# Side-chain swaps in a minibinder against a DUF5063 protein

The target was a DUF5063 domain-containing protein from Bacteroidota, possibly a single domain of the full protein.

Target sequence: MQNLTKEIQSLLESKETQDFLKVARGFIELIESKEIKEKEFYPEIHKKLTELYNVGISLKSVELIHSSEKSEFETVIREKLKEQNVNLISSLGKDCFYWEVFDPTYEKENEPTQGWLVDDVADIYADLKEELYKIDQIGTDEAIEDGLWQLKFGFTSHWGNHCVNAIRALHYIYYDGKTTM

Starting binder, 71 residues: PRSAKQKRVLIKKILRYIRRRLRSSREFRFRFKGMTLKEIIKPVLAPQGQDDFLDDIDLDDFDFDEDDFRV

Folding the sequences together gives this model.
């Protein structure tokens, strides 16, 4: 049995954290499912991405009480997880490229660059899975704190942007006016 | 209020995160191109109201290779 401090247990059991973990686990389950058919995968992913982004907004900032300068939870599994997921998603066979601009705030001059829906989904999956390992498998105060901190920081700086890009790309794929004829 | 130790832990975790993502993310490489460590960390801290943490933190004390952030 894990002997968690009251502070970490309260954080873990908060509504915002539990809502996020539930949705994040559902997203991972969908990606890892071997039963999903090509036509059903992207509509379900579209739905899950909107749910995931919504609960990501509500994640609380995490105070670093149990971490130290020498603490390191970097796992070796992220790149392996991304590679496996890219292979799975790529087999679904759909035009998944789109145009994006890094940093759309108009404060810098930016060139269009190629976005890739498969990369978006694989990056989100790998980020979530890595941090859930710390929370679900390591399960110490320090590991849970780090995992939740990384999830919120990654929402603002990495996987949250992948969510927005993927949601927009999927919307365009299904609802662009070019195919109404 | 956060102690100097807590501030150093936070800064170190942010810089480690960014360094790791620079190896795998074109967006991170674009966002942080040509920046010093102070230029990288200060805007990340500002949305949280924590950009004044750098006033009493010597970034030279951290064991980071600046070349890891120049990709």
């Amino acid at each position: 049995m894990q002997n968690l401090t009251k502070e970490i247990q309260s954080l873990l059991e908060s509504k915002e954290t539990q809502d996020f973990l539930k949705v994040a686990r559902g997203f991972i389950e969908l990606i890892e499912s071997k039963e999903i058919k090509e036509k059903e995968f992207y509509p379900e992913i579209h739905k899950k991405l909107t749910e995931l982004y919504n609960v990501g907004i509500s994640l609380k900032s995490v105070e670093l009480i149990h971490s130290s300068e020498k603490s390191e939870f970097e796992t070796v599994i992220r790149e392996k997880l991304k590679e496996q997921n890219v292979n799975l998603i790529s087999s679904l066979g759909k035009d998944c490229f789109y145009w994006e601009v890094f940093d759309p705030t108009y404060e810098k001059e930016n060139e269009p660059t190629q976005g890739w829906l498969v990369d978006d989904v694989a990056d989100i999956y790998a980020d979530l899975k890595e941090e859930l390992y710390k929370i679900d498998q390591i399960g110490t105060d320090e590991a849970i704190e780090d995992g939740l901190w990384q999830l919120k920081f990654g929402f603002t700086s990495h996987w949250g942007n992948h969510c927005v890009n993927a949601i927009r790309a999927l919307h365009y794929i299904y609802y662009d006016g070019k195919t109404t004829m | 209020p956060r102690s100097a130790k807590q501030k150093r832990v936070l800064i170190k975790k942010i810089l480690r995160y960014i360094r790791r993502r620079l190896r795998s993310s074109r967006e991170f490489r674009f966002r942080f191109k040509g920046m010093t460590l102070k230029e990288i960390i200060k805007p990340v801290l500002a949305p949280q109201g924590q950009d004044d943490f750098l006033d009493d933190i010597d970034l030279d004390d951290f064991d980071f290779d600046e070349d890891d952030f120049r990709v």

The target's site ran from an acidic loop (Glu63 to Glu72), across a helical surface bearing Trp149, Phe153 and Ser157, to a region around His158, Phe102 and Gln114. All structures and binding effects were computed, not measured, and may be mistaken. Each mutant was built from and compared with the working design, the best one up to that point.

## Arg2Asn/Arg16Tyr

Arg2Asn/Arg16Tyr was predicted to bind more weakly. The binder's loop residue Arg2 had formed a salt bridge with target Glu63, whereas Asn2 found no lasting partner. In helix 1, Tyr16 hydrogen-bonded to target Glu72 but lacked arginine's salt bridge there and its bonds to the Glu69 and Ser71 backbone. Removing positive charge beside an acidic loop may have been the cost, though neither swap was isolated.

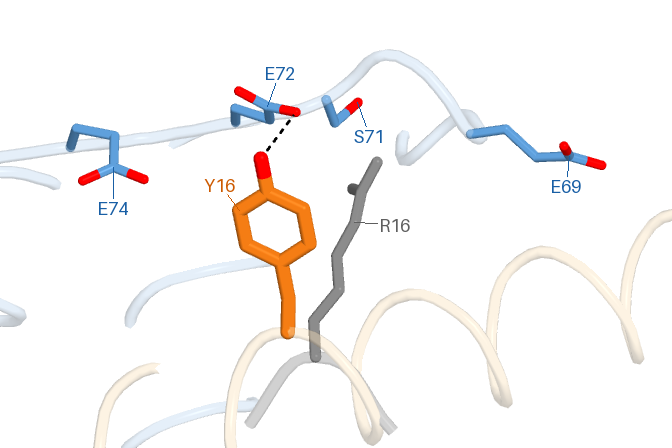
Arg16Tyr near target Glu69, Ser71, Glu72 and Glu74, with the old side chain gray, the new one orange and target residues blue. Here and below, any dashes link polar atoms that lie close in one sampled model; only those that persist from model to model count as bonds in the text.

## Arg2Pro/Arg26His/Arg31Ala

With Arg2Pro/Arg26His/Arg31Ala, the modelled interaction got much weaker. Besides Arg2's salt bridge, the swaps removed two arginines from binder helix 2: Arg26, which had rested on target Phe102 and hydrogen-bonded to Thr113 and the Gln114 backbone, and Arg31, which had grazed Ser157. The mutant could not be placed reliably, so its contacts offered no explanation.

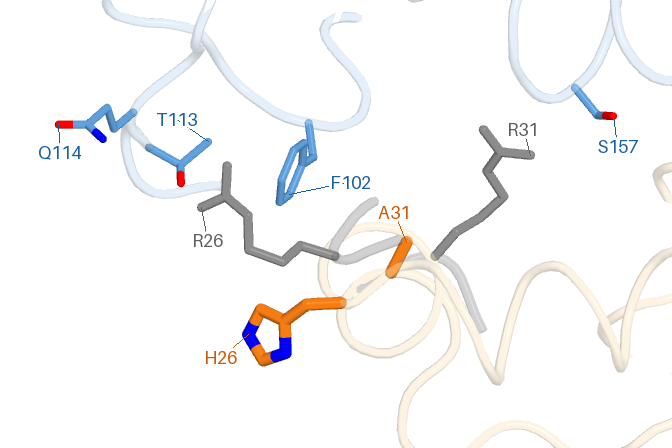
Arg26His/Arg31Ala laid onto the earlier design's pose, near target Phe102, Thr113, Gln114 and Ser157.

## Tyr17Phe/Glu27Tyr/Phe30Arg

Tyr17Phe/Glu27Tyr/Phe30Arg was predicted to bind more tightly and became the working design. Without its hydroxyl, the ring at binder position 17 left target Gln150 and reached Ser157 and His158, staying against Phe153 and Gly154. Tyr27 kept the glutamate's Phe102 contact and Asn161 hydrogen bond while adding packing against Asn161 and His162. Arg30 stayed on Phe102, left Asn110 and hydrogen-bonded to Thr113. Fuller ring packing and less negative charge plausibly helped, but the credit could not be divided.

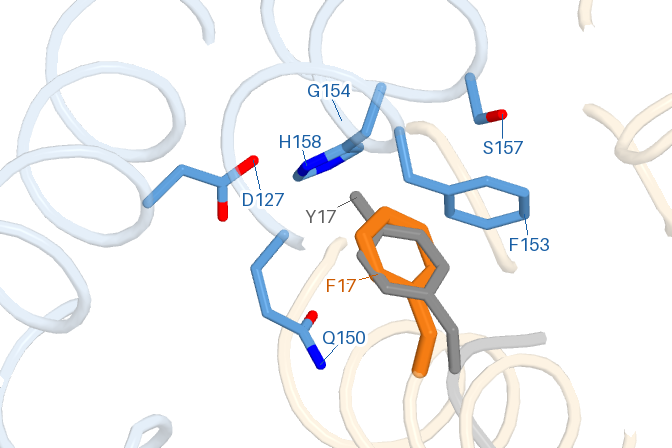
Tyr17Phe among target Asp127, Gln150, Phe153, Gly154, Ser157 and His158.

## Gln6Ser/Ser25Asn

Gln6Ser/Ser25Asn weakened the modelled interaction. Ser6, in helix 1, lost glutamine's faint contact with target Glu63 and Leu64. In the loop between helices 1 and 2, Asn25 reproduced serine's hydrogen bonds to target Asp123 and His158. Binder Phe17 slipped off Ser157 and Arg26 off Asp119, but hydrogen bonds appeared elsewhere, leaving the cause unclear.

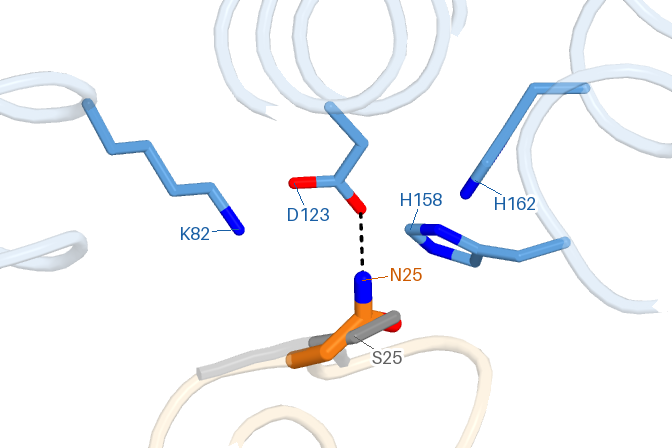
Ser25Asn near target Lys82, Asp123, His158 and His162.

## Arg20Ala/Gln50Leu

The Arg20Ala/Gln50Leu mutant was predicted to bind more tightly, and both swaps were carried forward. Arg20, in helix 1, had formed salt bridges with target Glu74 and Glu130 but also pressed against the like-charged Arg78, which alanine only brushed. Relief of that repulsion may have outweighed the lost bridges. Position 50, in helix 4, had no persistent target contact before or after, although an indirect effect remained possible.

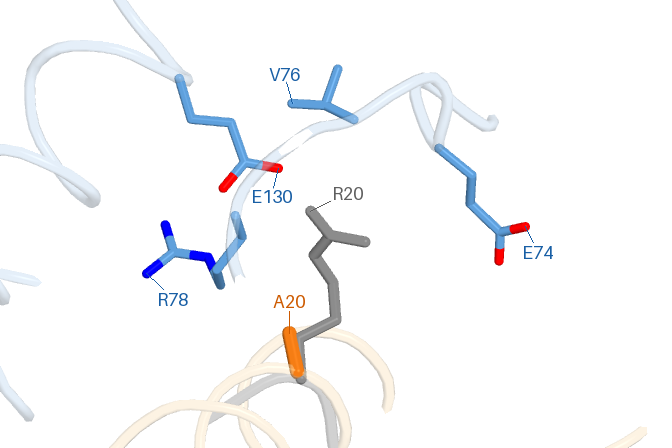
Arg20Ala near target Glu74, Val76, Arg78 and Glu130.

## Ile14Ala/Val44Leu

The modelled interaction got stronger with Ile14Ala/Val44Leu, which became the working design. Ala14, in helix 1, gave up isoleucine's contact with target Trp149 but stayed on Phe153. From helix 3, the longer Leu44 covered Ser157 as well as Phe153. Binder Leu45 also settled onto Phe153, and Tyr27 onto His158. Shrinking one side chain while lengthening the other may have improved the fit around the Phe153 ring.

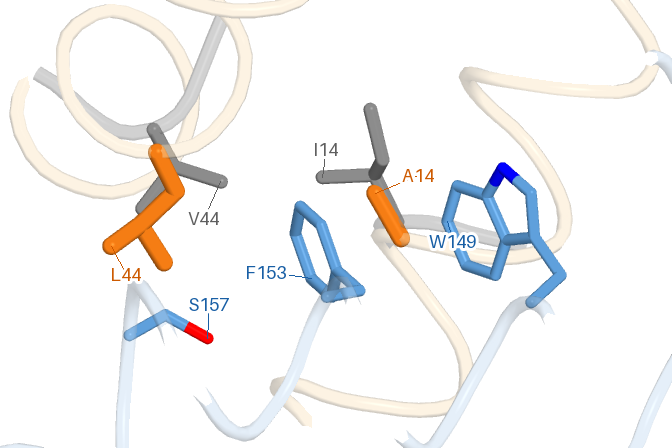
Ile14Ala/Val44Leu beside target Trp149, Phe153 and Ser157.

## Ser25His/Phe28Asn

Ser25His/Phe28Asn was predicted to bind far more weakly. His25 lost serine's hydrogen bonds to target Asp123 and His158 and only skimmed Gln114 and Asp119. In helix 2, Phe28 had lain against His158, but the small, polar Asn28 held no stable contact. Binder Ser24 also let go of Arg78 and Glu79. Losing polar and aromatic contacts with His158 together probably unsettled this part of the interface.

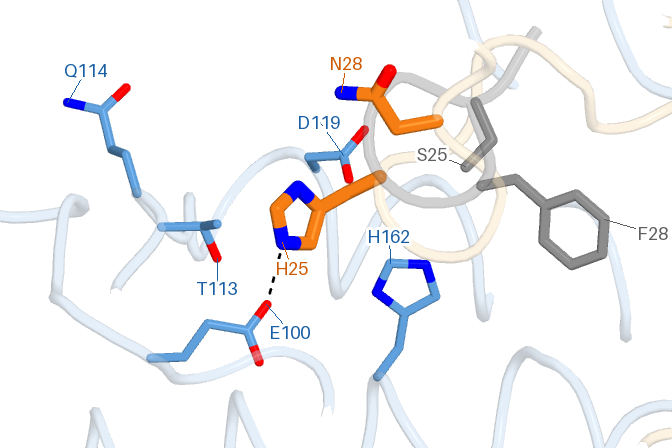
Ser25His/Phe28Asn with the old binder laid onto the new pose, near target Glu100, Thr113, Gln114, Asp119 and His162.

## Ala14Arg/Leu44Ala

Under Ala14Arg/Leu44Ala, the modelled interaction got weaker. Arg14 reached target Trp149 in addition to Phe153, while Ala44 no longer extended to Ser157, and binder Leu45 came off Phe153. This shifted bulk back from helix 3 to helix 1 and put a charge on an aromatic patch, either of which may have hurt.

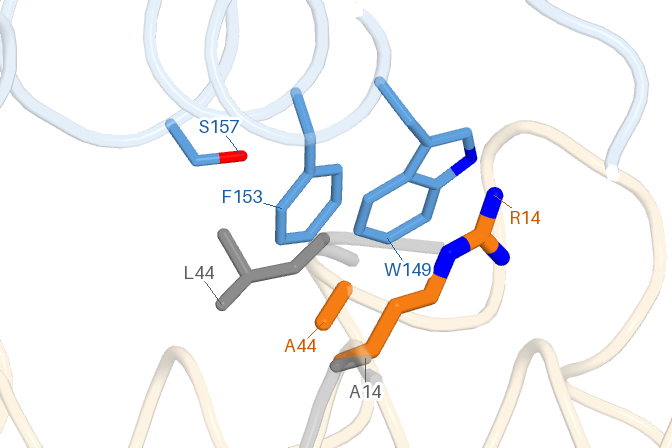
Ala14Arg/Leu44Ala beside target Trp149, Phe153 and Ser157.

## Lys12Glu/Tyr27His/Leu44Phe

Lys12Glu/Tyr27His/Leu44Phe was predicted to bind more weakly. Binder Lys12 had scarcely met target Glu69, and Glu12 now lay against it, pairing like charges. The smaller His27 retained Phe102 and His162 but lost His158 and Asn161. Phe44 touched the same residues as leucine, yet neighbouring Leu45 left Phe153. Any of the three swaps could have contributed.

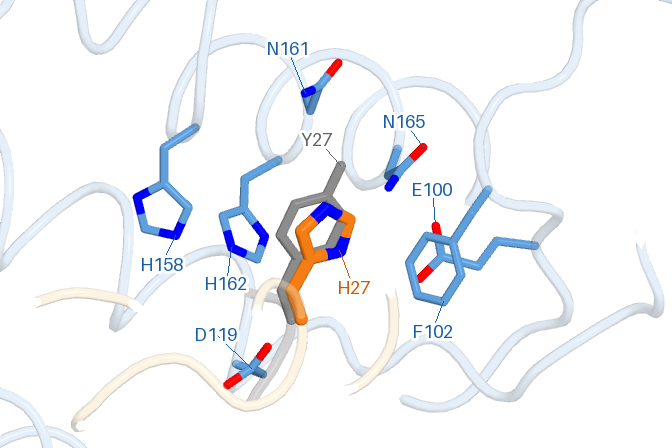
Tyr27His among target Glu100, Phe102, Asp119, His158, Asn161, His162 and Asn165.

## Ser25Arg/Leu45Ile

Ser25Arg/Leu45Ile left the modelled interaction about the same and was not kept. Arg25 exchanged serine's hydrogen bonds and His158 packing for salt bridges with target Asp123 and Asp127, while Ile45 lost leucine's contact with Phe153. The acidic pair evidently accommodated a long, positive side chain, although gains and losses may have cancelled.

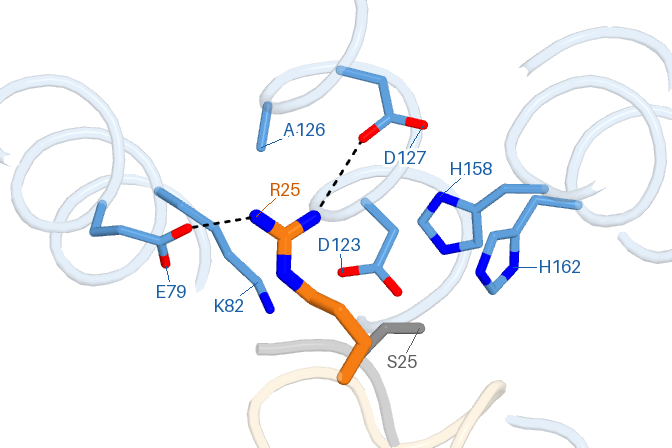
Ser25Arg near target Glu79, Lys82, Asp123, Ala126, Asp127, His158 and His162.

## Arg16Lys/Arg23Gln

Arg16Lys/Arg23Gln was predicted to bind about as tightly as the working design, which stayed in place. Lys16 kept the hydrogen bond to the target's Ser71 backbone, but not the Glu69 bond or the Glu72 salt bridge. Gln23, also in helix 1, dropped a marginal contact with Glu79. These particular arginine contacts therefore seemed dispensable.

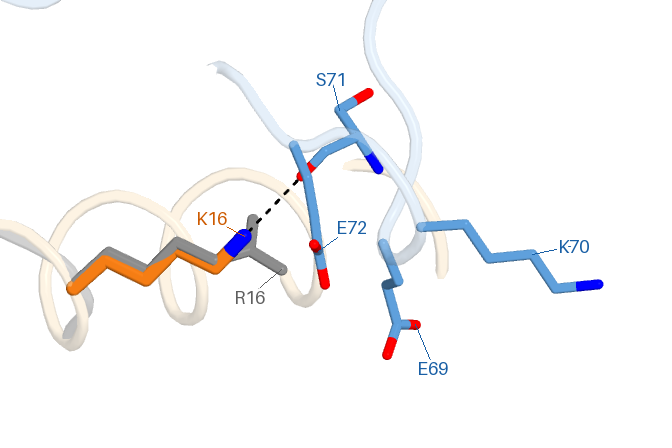
Arg16Lys beside target Glu69, Lys70, Ser71 and Glu72.

## Arg23Tyr/Arg30Ala

Arg23Tyr/Arg30Ala made little difference to the modelled interaction and was set aside. Tyr23 lay more fully against target Glu79 than arginine had. Ala30 still touched Phe102 but could not hydrogen-bond to Thr113 or the Gln114 backbone. Either those bonds were worth little or the tyrosine made up for them.

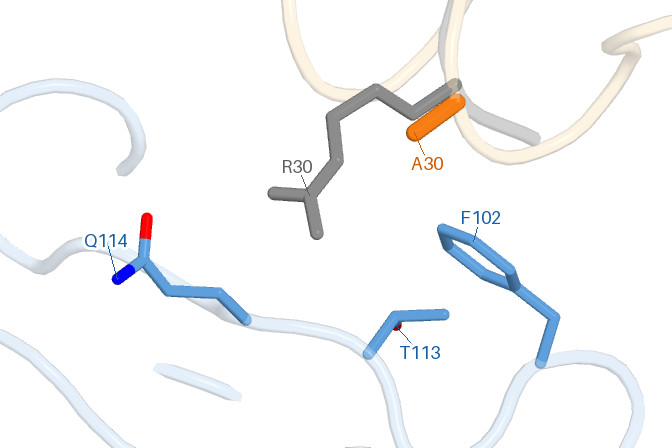
Arg30Ala near target Phe102, Thr113 and Gln114.

## Val9Ile/Tyr27Phe

Predicted binding was essentially unchanged by Val9Ile/Tyr27Phe, and neither swap was retained. Ile9, in helix 1, added target Glu69 to valine's contacts with Ser67 and Ser68. Phe27 lost the hydrogen bond to Asn161 but kept all of tyrosine's packing, suggesting that the ring mattered more than its hydroxyl.

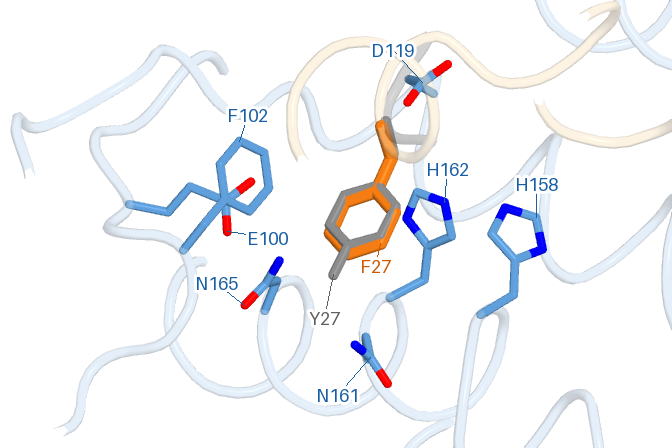
Tyr27Phe among target Glu100, Phe102, Asp119, His158, Asn161, His162 and Asn165.

## Val9Arg/Leu44Ile

The Val9Arg/Leu44Ile mutant was predicted to bind more weakly. Arg9 traded valine's packing on target Ser67 and Ser68 for contacts with Leu64 and Glu69 and hydrogen bonds to the Leu64 and Ser67 backbone. Ile44 touched the same residues as leucine. Binder Lys13 lost its bond to Ser67, and Tyr27 left His158. The long arginine or the branched isoleucine may have disturbed the binder's seating.

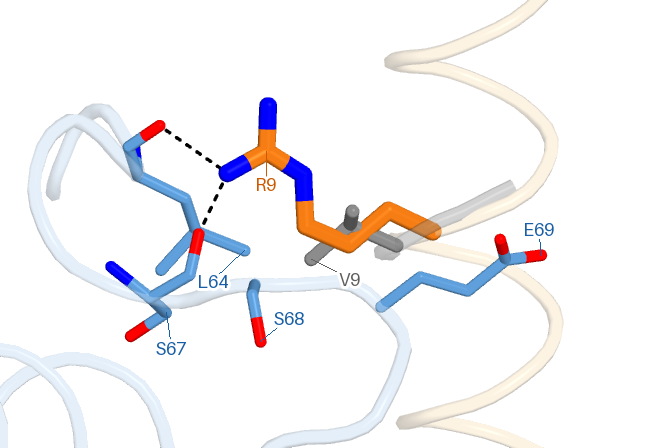
Val9Arg beside target Leu64, Ser67, Ser68 and Glu69.

## Ala20Ile/Arg26Leu

With Ala20Ile/Arg26Leu, the modelled interaction held roughly level, so the working design stood. Ile20 leaned on target Arg78 without adding charge. Leu26 lost arginine's hydrogen bonds to Gln114 and its packing on Trp116, making only light contact with Lys82 and Asp119. Binder Arg16 also released the acidic loop. The contacts did not fully explain why these losses were tolerated.

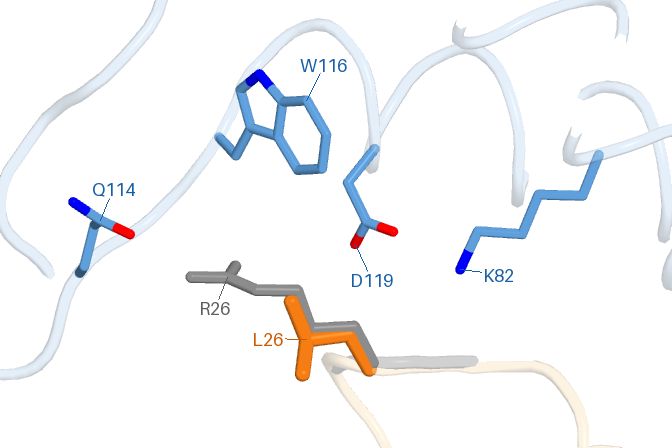
Arg26Leu near target Lys82, Gln114, Trp116 and Asp119.

## The final design

The best design carried Ile14Ala/Tyr17Phe/Arg20Ala/Glu27Tyr/Phe30Arg/Val44Leu/Gln50Leu. It was predicted to bind far more tightly than the starting binder, with a confidently modelled interface.

Final sequence: PRSAKQKRVLIKKALRFIRARLRSSRYFRRRFKGMTLKEIIKPLLAPQGLDDFLDDIDLDDFDFDEDDFRV

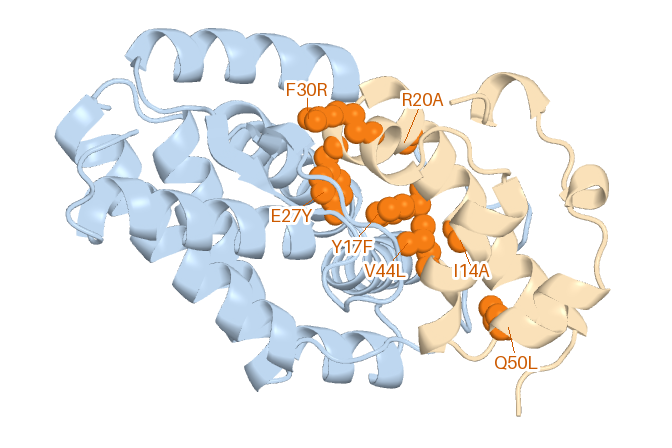
The final complex, with the target pale blue, the binder pale orange and side chains that differ from the start as orange spheres.

## What the target wants from a binder

The predictions favored nonpolar packing around target Phe153, supplied by a small residue at binder position 14, phenylalanine at 17 and leucines at 44 and 45. Every mutant that replaced Leu44 scored as a weaker predicted binder, though each carried other swaps. Around target His158 and Phe102, they favored a six-membered aromatic ring at 27, phenylalanine at 28, and serine or arginine at 25 to engage Asp123.

Facing target Arg78, an uncharged residue at 20 was preferred. The acidic loop and nearby Asp146 were met by binder Arg8, Lys13 and Arg16, with valine or isoleucine suiting position 9. Positions 16, 23, 26 and 30 accepted some substitutions with little predicted change.

Changes to avoid, all inferred from combined swaps, included negative charge beside target Glu69, arginine at binder position 9 or 14, loss of Arg2, and above all removing the His158 contacts at 25 and 28 together. The triple replacement of Arg2, Arg26 and Arg31 was also strongly disfavored.